# Mutating a minibinder against a Clostridium effector binding domain

Our target was the effector binding domain of a bacterial transcription activator from Clostridium.

Target sequence: MIEKNQELHYKNLLSFRGNFTEKDMQKKIKKLYKFITDNNLTITGPKISTTYSLTQATIDLEILIPVDKEFKETEQFKFKPELKLINALKSTHKGNPQGFDNTVIEMEKYIQDKKLIPITSLYSVNVMEVTCVEEIDKFHTDIFIAINPNIF

Starting binder: NSSSSSSKILSFISSKLKKLIKSKKLTDEEFFELFKIPEEIKENAKELTDEAIDEIFELVREVLKKHYGKNSFQITLNFFFFLMGILRNII

Predicted starting complex, target first:
Amino acid sequence: MIEKNQELHYKNLLSFRGNFTEKDMQKKIKKLYKFITDNNLTITGPKISTTYSLTQATIDLEILIPVDKEFKETEQFKFKPELKLINALKSTHKGNPQGFDNTVIEMEKYIQDKKLIPITSLYSVNVMEVTCVEEIDKFHTDIFIAINPNIF
Amino acid sequence: NSSSSSSKILSFISSKLKKLIKSKKLTDEEFFELFKIPEEIKENAKELTDEAIDEIFELVREVLKKHYGKNSFQITLNFFFFLMGILRNII
């Protein structure tokens, strides 16, 4: 189900943006978790990701992780005070991640059919409650795309 | 060869993922069983090693390749984040 006029809003984010390949994803994720550990950061919210562009071999990807405090930035790891999308479409994928592509396809079809104009890339939000090991049904991935409100 | 809590958590997750690789069909119930970590293992958890992270990620790729046929970068990333989120909440 696609919900309209939704908001995505998080504060105090660790941002890691770069050009990822299939081969270097593991290395970059390990570097991300090492940075979190080395700076004594606590993850306070869902892991958020967005793809800005694709080539045949690389993905311009940003990973955004809400954290408990500010930290000293590096070239790769930036502090973002806020992520806020308004007037967004939202859809939720529940269950194992393999069905996620269908959720994206349905959103893309909705945008096309309604002739909407996206103003952001797709944001994927891995919503995992802090203690979600006890409540399996709370594992879900939300997708958000902000829409130009002046569509007529 | 390690008897640390991190090694026990890795062994548990690896066993579950390997079972999914052998399964004919990945159901939601089978996927969610990954997140039912015994309490005794949780209380003895230590930080994950680089080797443990590499093994988890490789097993995730095998699960997705077996059941999806074609790895999506985003699906693989989402799967990895779910697992790592569970492990870090324990630690």
């Amino acid at each position: 189900m696609i919900e309209k006029n939704q908001e995505l809003h998080y504060k105090n984010l660790l941002s890691f943006r770069g050009n990822f390949t299939e081969k270097d994803m593991q290395k970059k994720i390990k570097k991300l978790y090492k940075f979190i550990t080395d700076n004594n950061l606590t993850i306070t919210g869902p892991k958020i990701s967005t793809t800005y562009s694709l080539t045949q071999a690389t993905i311009d990807l940003e990973i955004l992780i809400p954290v408990d405090k500010e930290f000293k930035e590096t070239e790769q790891f930036k502090f973002k005070p806020e992520l806020k999308l308004i007037n967004a479409l939202k859809s939720t994928h529940k269950g194992n991640p393999q069905g996620f592509d269908n959720t994206v396809i349905e959103m893309e079809k909705y945008i096309q059919d309604k002739k909407l104009i996206p103003i952001t890339s797709l944001y994927s939000v891995n919503v995992m409650e802090v203690t979600c090991v006890e409540e399996i049904d709370k594992f879900h991935t939300d997708i958000f795309i902000a829409i130009n409100p002046n569509i007529f | 060869n390690s008897s640390s809590s991190s090694s026990k958590i890795l062994s548990f997750i690896s066993s579950k993922l390997k079972k999914l690789i052998k399964s004919k069909k990945l159901t939601d119930e089978e996927f969610f069983e990954l997140f039912k970590i015994p309490e005794e293992i949780k209380e003895n958890a230590k930080e994950l090693t680089d080797e443990a992270i590499d093994e988890i990620f490789e097993l995730v790729r095998e699960v997705l390749k077996k059941h999806y046929g074609k790895n999506s970068f985003q699906i693989t990333l989402n799967f990895f984040f779910f697992l790592m989120g569970i492990l870090r909440n324990i630690i």

Every structure and effect described here came from a computational prediction, and none was confirmed by experiment.

## F57M

Once F57M was introduced, the binder was predicted to bind neither more tightly nor more weakly. In binder helix 3, the phenylalanine had rested against target M25 and Q26. Methionine kept Q26 and reached I29, while binder F80 picked up M25. A flexible hydrophobic chain could apparently stand in for the ring, but with no gain, the starting design remained our template, the best design so far.

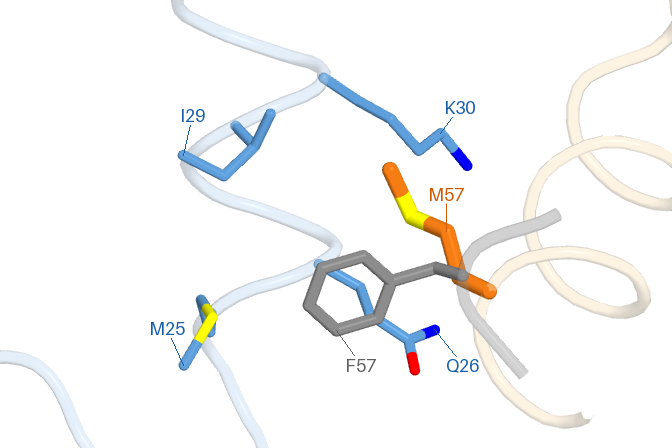
F57M is shown near target M25, Q26, I29 and K30, with the old side chain gray, the new one orange and target residues blue. Here and below, any dashes link polar atoms that lie close in one sampled model; the discussion ignores those that don't recur across predictions.

## Y68L and N78H

For the binder in complex with the target, Y68L with N78H was predicted to reduce affinity. Leucine in helix 3 still touched target Q98 but, lacking a hydroxyl, gave up the tyrosine's hydrogen bond to target D101. Histidine in helix 4 stayed against target N126 and added a hydrogen bond to it. Perhaps the lost bond mattered more, or the histidine was too bulky, but the pair could not tell us which. We kept the template.

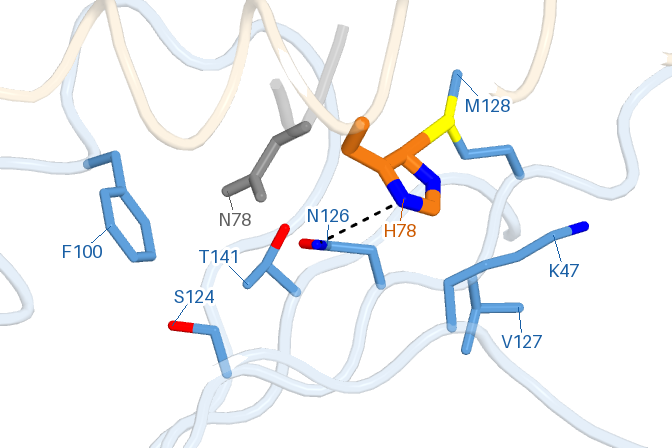
N78H is shown with target K47, F100, S124, N126, M128 and T141.

## F32K and F82Y

As a result of F32K and F82Y, predicted affinity toward the target rose. In helix 2, F32 had touched target G95, I136 and F139, whereas lysine retained only I136. In helix 4, F82 had met target P97, M128, F139 and H140, whereas tyrosine lay against V130.

The binder also settled differently: its K65 formed a salt bridge with target E22, and its Y68 a hydrogen bond with target N96. That rearrangement may explain the gain, though neither mutation can take the credit alone. This mutant became the template.

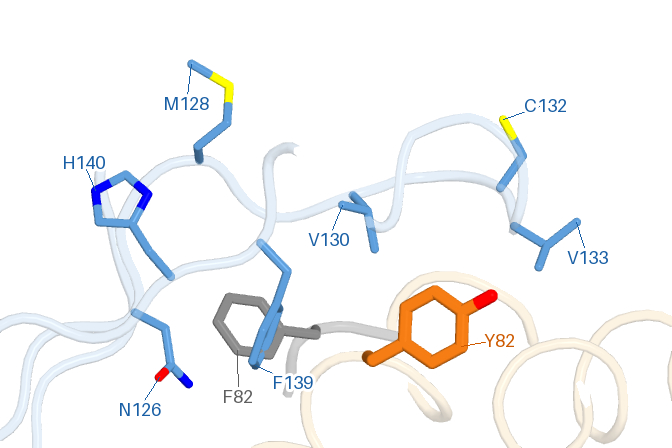
F82Y is shown with target N126, M128, V130, C132, V133, F139 and H140.

## F73L and G85D

In silico, F73L with G85D left affinity essentially unaltered. Both positions lay in helix 4. Leucine held on to target E22, M25 and I59 but lost F20. The glycine had only grazed target Y33, whereas aspartate formed a hydrogen bond with it and a salt bridge with target K47. A loss at one site may have cancelled a gain at the other, and we carried neither forward.

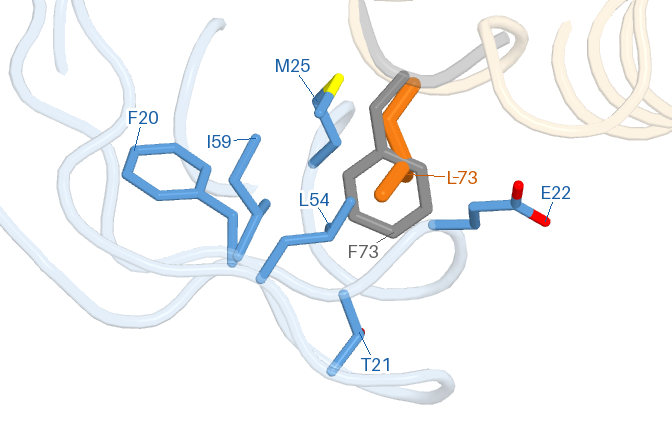
F73L is shown with target F20, T21, E22, M25, L54 and I59.

## F57M and F73L

With F57M and F73L, the modelled complex seemed more loosely bound. Methionine added target I29 to the existing contact with Q26, but leucine now lost both target F20 and I59. Since F57M alone had been neutral, I would suspect the smaller side chain at 73, although that earlier comparison used a different template. We set this mutant aside.

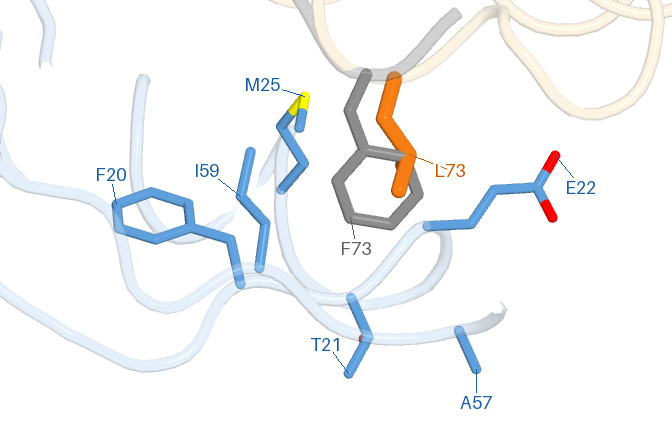
F73L is shown with target F20, T21, E22, M25, A57 and I59.

## L77F

Here's what L77F did to this binder: it lowered predicted affinity. This helix 4 leucine had nestled among target M25, I29 and L61. Phenylalanine kept I29 and reached I63 but let go of M25 and L61, while binder N71 and Q74 lost touch with target F100. Both side chains are hydrophobic, so shape was the likely problem, with the ring perhaps nudging the helix. The leucine stayed.

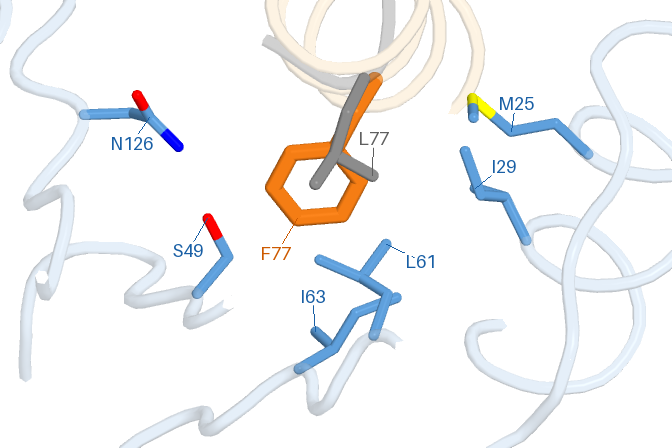
L77F is shown with target M25, I29, S49, L61, I63 and N126.

## F73P

Once F73P was introduced, the binder became a much weaker one in the prediction. Where phenylalanine had spanned target F20, E22, M25 and I59, proline reached only I59. The binder moved, and its K65 lost the salt bridge to target E22. Proline offers far less surface and constrains the backbone, so it probably left this hydrophobic patch poorly covered. The template was unchanged.

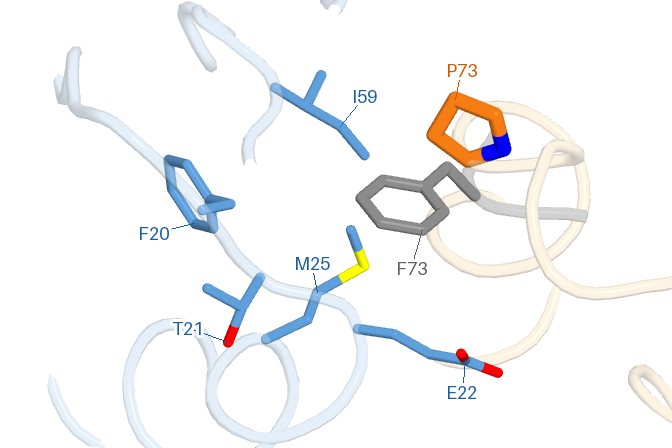
F73P is shown with target F20, T21, E22, M25 and I59.

## K32I

For the binder on its target, K32I was a neutral change in predicted affinity. Lysine had touched only target I136, and isoleucine added V130, C132 and V133. Yet the neighboring binder residues F35 and K36 lost their contacts with target I136 and V133, respectively. The packing seems to have been redistributed along helix 2 with no net benefit, so we kept lysine.

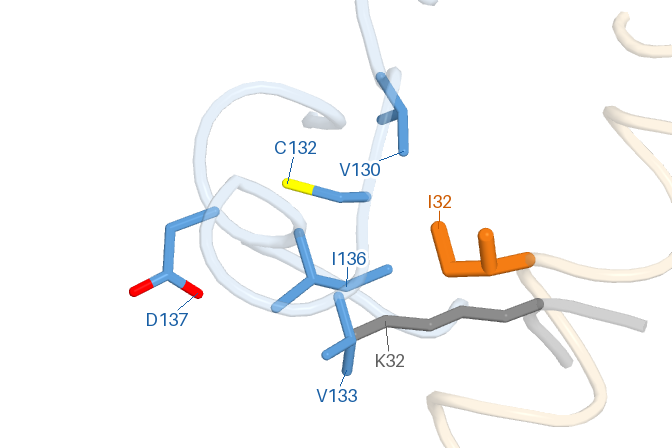
K32I is shown with target V130, C132, V133, I136 and D137.

## N71Y and F80Y

As a result of N71Y and F80Y, a great deal of predicted affinity was lost. Early in helix 4, N71 had touched target F100 and bonded to target D101 through both backbone and side chain. Tyrosine there found no lasting partner, and the binder changed position. Y80 kept the phenylalanine's contacts with target M25, Q26 and I29.

The contacts point toward position 71, but a hydroxyl at 80 might also have been unwelcome among hydrophobic neighbors. Neither mutation went forward.

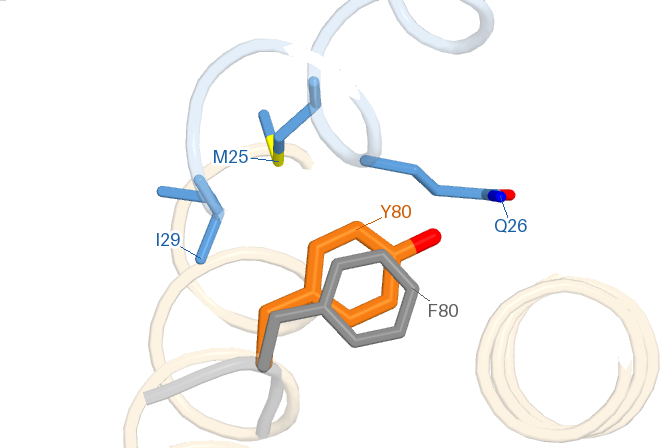
F80Y is shown with target M25, Q26 and I29.

## F31Y

In silico, F31Y raised affinity for the target. This helix 2 ring stayed against the target loop of G95, N96 and P97 and gave up I136. Meanwhile, binder K32 and D54 formed salt bridges with target D137 and K30, respectively.

A more polar ring might suit that loop, but no hydrogen bond from the new hydroxyl appeared, so its own contacts did not explain the gain. This mutant became the template.

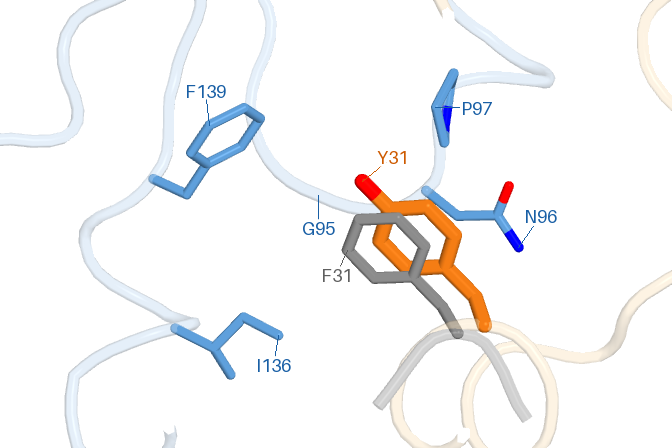
F31Y is shown with target G95, N96, P97, I136 and F139.

## M84L and G85D

With M84L and G85D, the predicted complex seemed just as tightly bound. In helix 4, leucine preserved the methionine's contacts with target K30 and Y33 and added I29. Aspartate, replacing a glycine with no stable partner, again bonded to target Y33 and paired with target K47. The contacts did not reveal why these additions brought no gain, and the template stood.

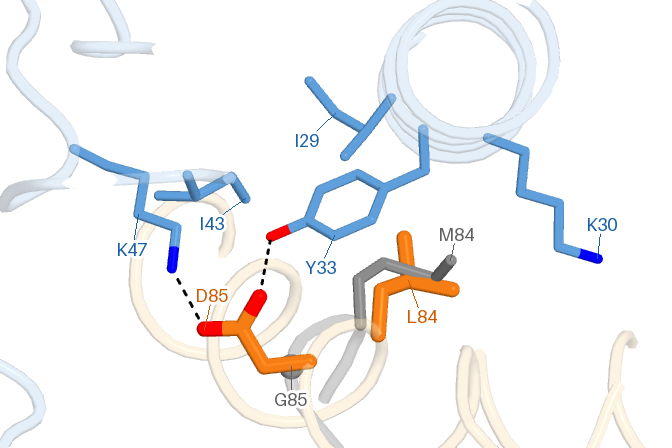
M84L and G85D are shown with target I29, K30, Y33, I43 and K47.

## H67V and K70F

Here's what H67V and K70F did together: they sharply lowered predicted affinity. H67, in helix 3, had no consistent target contact, and valine only brushed target Q98. K70, in the following loop, had skimmed target D101, and phenylalanine made no lasting contact.

Such marginal contacts hardly explain so large a drop. Possibly the mutations disturbed the turn into helix 4, or removed a useful positive charge near target D101. We dropped both.

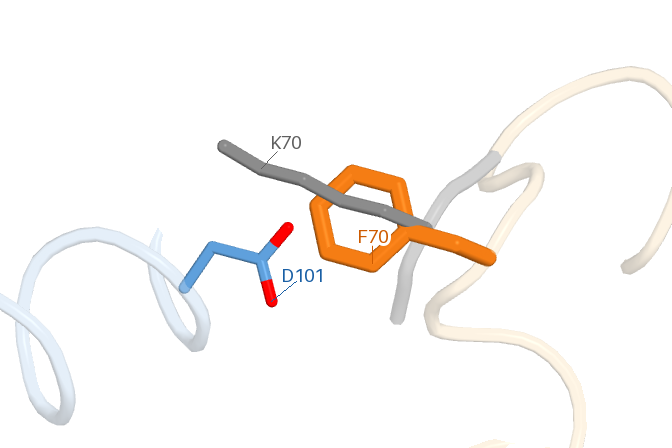
K70F is shown with target D101.

## E39D and Y82P

Once E39D and Y82P were introduced, the binder was expected to be far weaker. The shorter acid in helix 2 lost a faint contact with target C132 and V133. Proline traded the tyrosine's contact with target M128 for V130 and F139, and the binder reoriented, losing the hydrogen bond from its D28 to target N96.

Proline cannot donate the backbone hydrogen bond needed in mid-helix, making it the likelier cause, though it was not tried alone. The template remained in place.

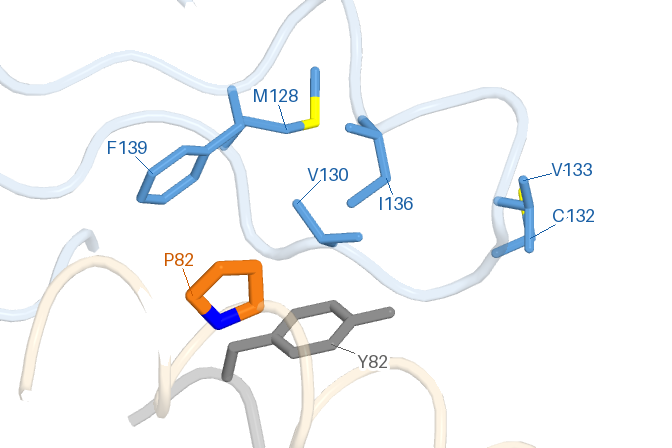
Y82P is shown with target M128, V130, C132, V133, I136 and F139.

## F35M

For the bound complex, F35M was computed to be affinity-neutral. In helix 2, phenylalanine had touched target I136 and F139, and methionine kept only I136. Elsewhere, binder Q74 gained a hydrogen bond to target S124. The ring appeared dispensable, but replacing it offered no advantage, so F35 stayed.

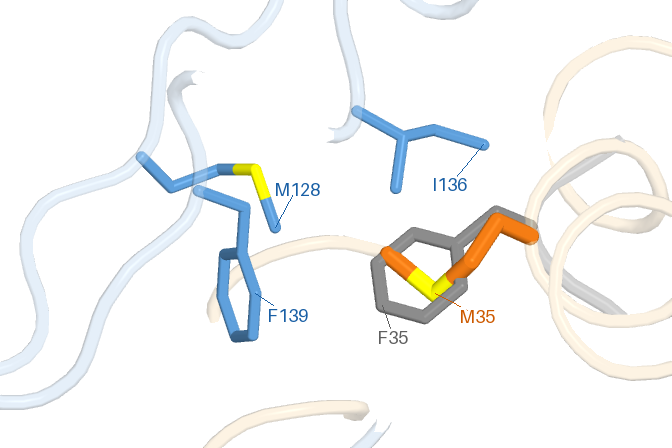
F35M is shown with target M128, I136 and F139.

## F57M and G85D

As a result of F57M and G85D, the binder gained predicted affinity. Methionine kept target Q26 and released K30. Aspartate supplied what glycine could not: packing and a hydrogen bond with target Y33, plus a salt bridge with target K47.

It is tempting to credit the aspartate, since F57M alone had been neutral on the starting design. But G85D had made the same bonds in both earlier pairings without a net gain, so the benefit may depend on the combination or the template. Both mutations were carried forward.

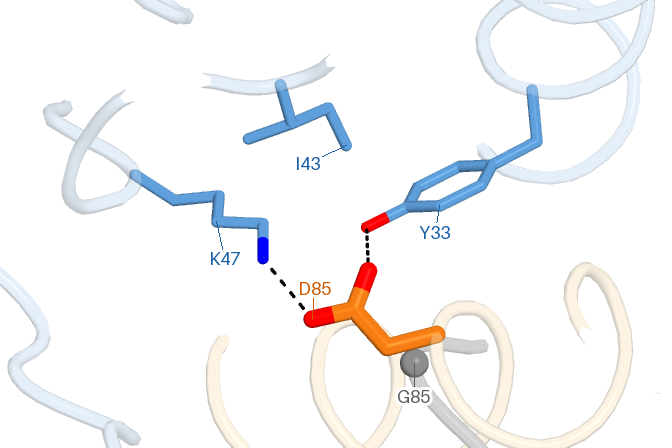
G85D is shown with target Y33, I43 and K47.

## The final design

That last mutant was the best overall. It carried F31Y, F32K, F57M, F82Y and G85D, and was predicted to bind far better than the starting design, with a confidently modelled interface.

Final binder: NSSSSSSKILSFISSKLKKLIKSKKLTDEEYKELFKIPEEIKENAKELTDEAIDEIMELVREVLKKHYGKNSFQITLNFFFYLMDILRNII

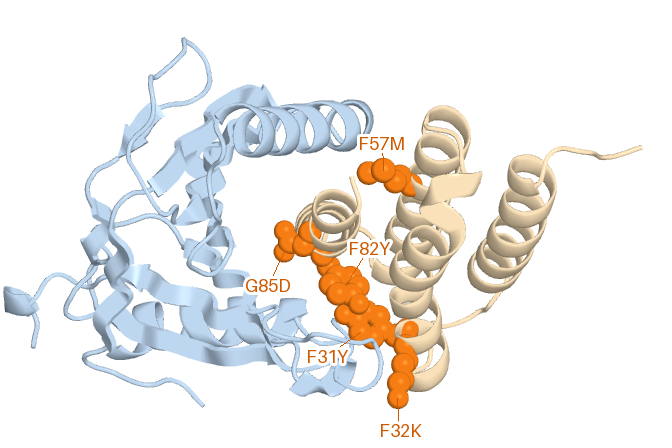
The whole final complex is shown with the target pale blue, the binder pale orange and the side chains that differ from the start as orange spheres.

## What this target wants from a binder

The predictions favored an interface built around binder helix 4. They preferred a large aromatic at 73, covering target F20, M25 and I59, and leucine at 77, against target M25 and I29. Binder F80, F81 and M84 extended that hydrophobic face toward target Y33.

Around this core, the favored designs had polar partners: binder N71 for target D101, Y68 for N96, K65 for E22 and D54 for K30. Aspartate at 85 complemented target Y33 and K47, though it came with a gain only alongside M57. Tyrosine at 31, beside target N96 and P97, was the one mutation that helped by itself, while K32 and Y82 helped as a pair. Positions 32, 35 and 57 tolerated other hydrophobic side chains.

The predictions argued against proline in helix 4, a smaller side chain at 73 and phenylalanine at 77. They also disfavored the pairs that put hydrophobic or aromatic residues in place of the polar groups at 67, 68, 70 and 71. Added contacts alone were no guarantee of better predicted binding.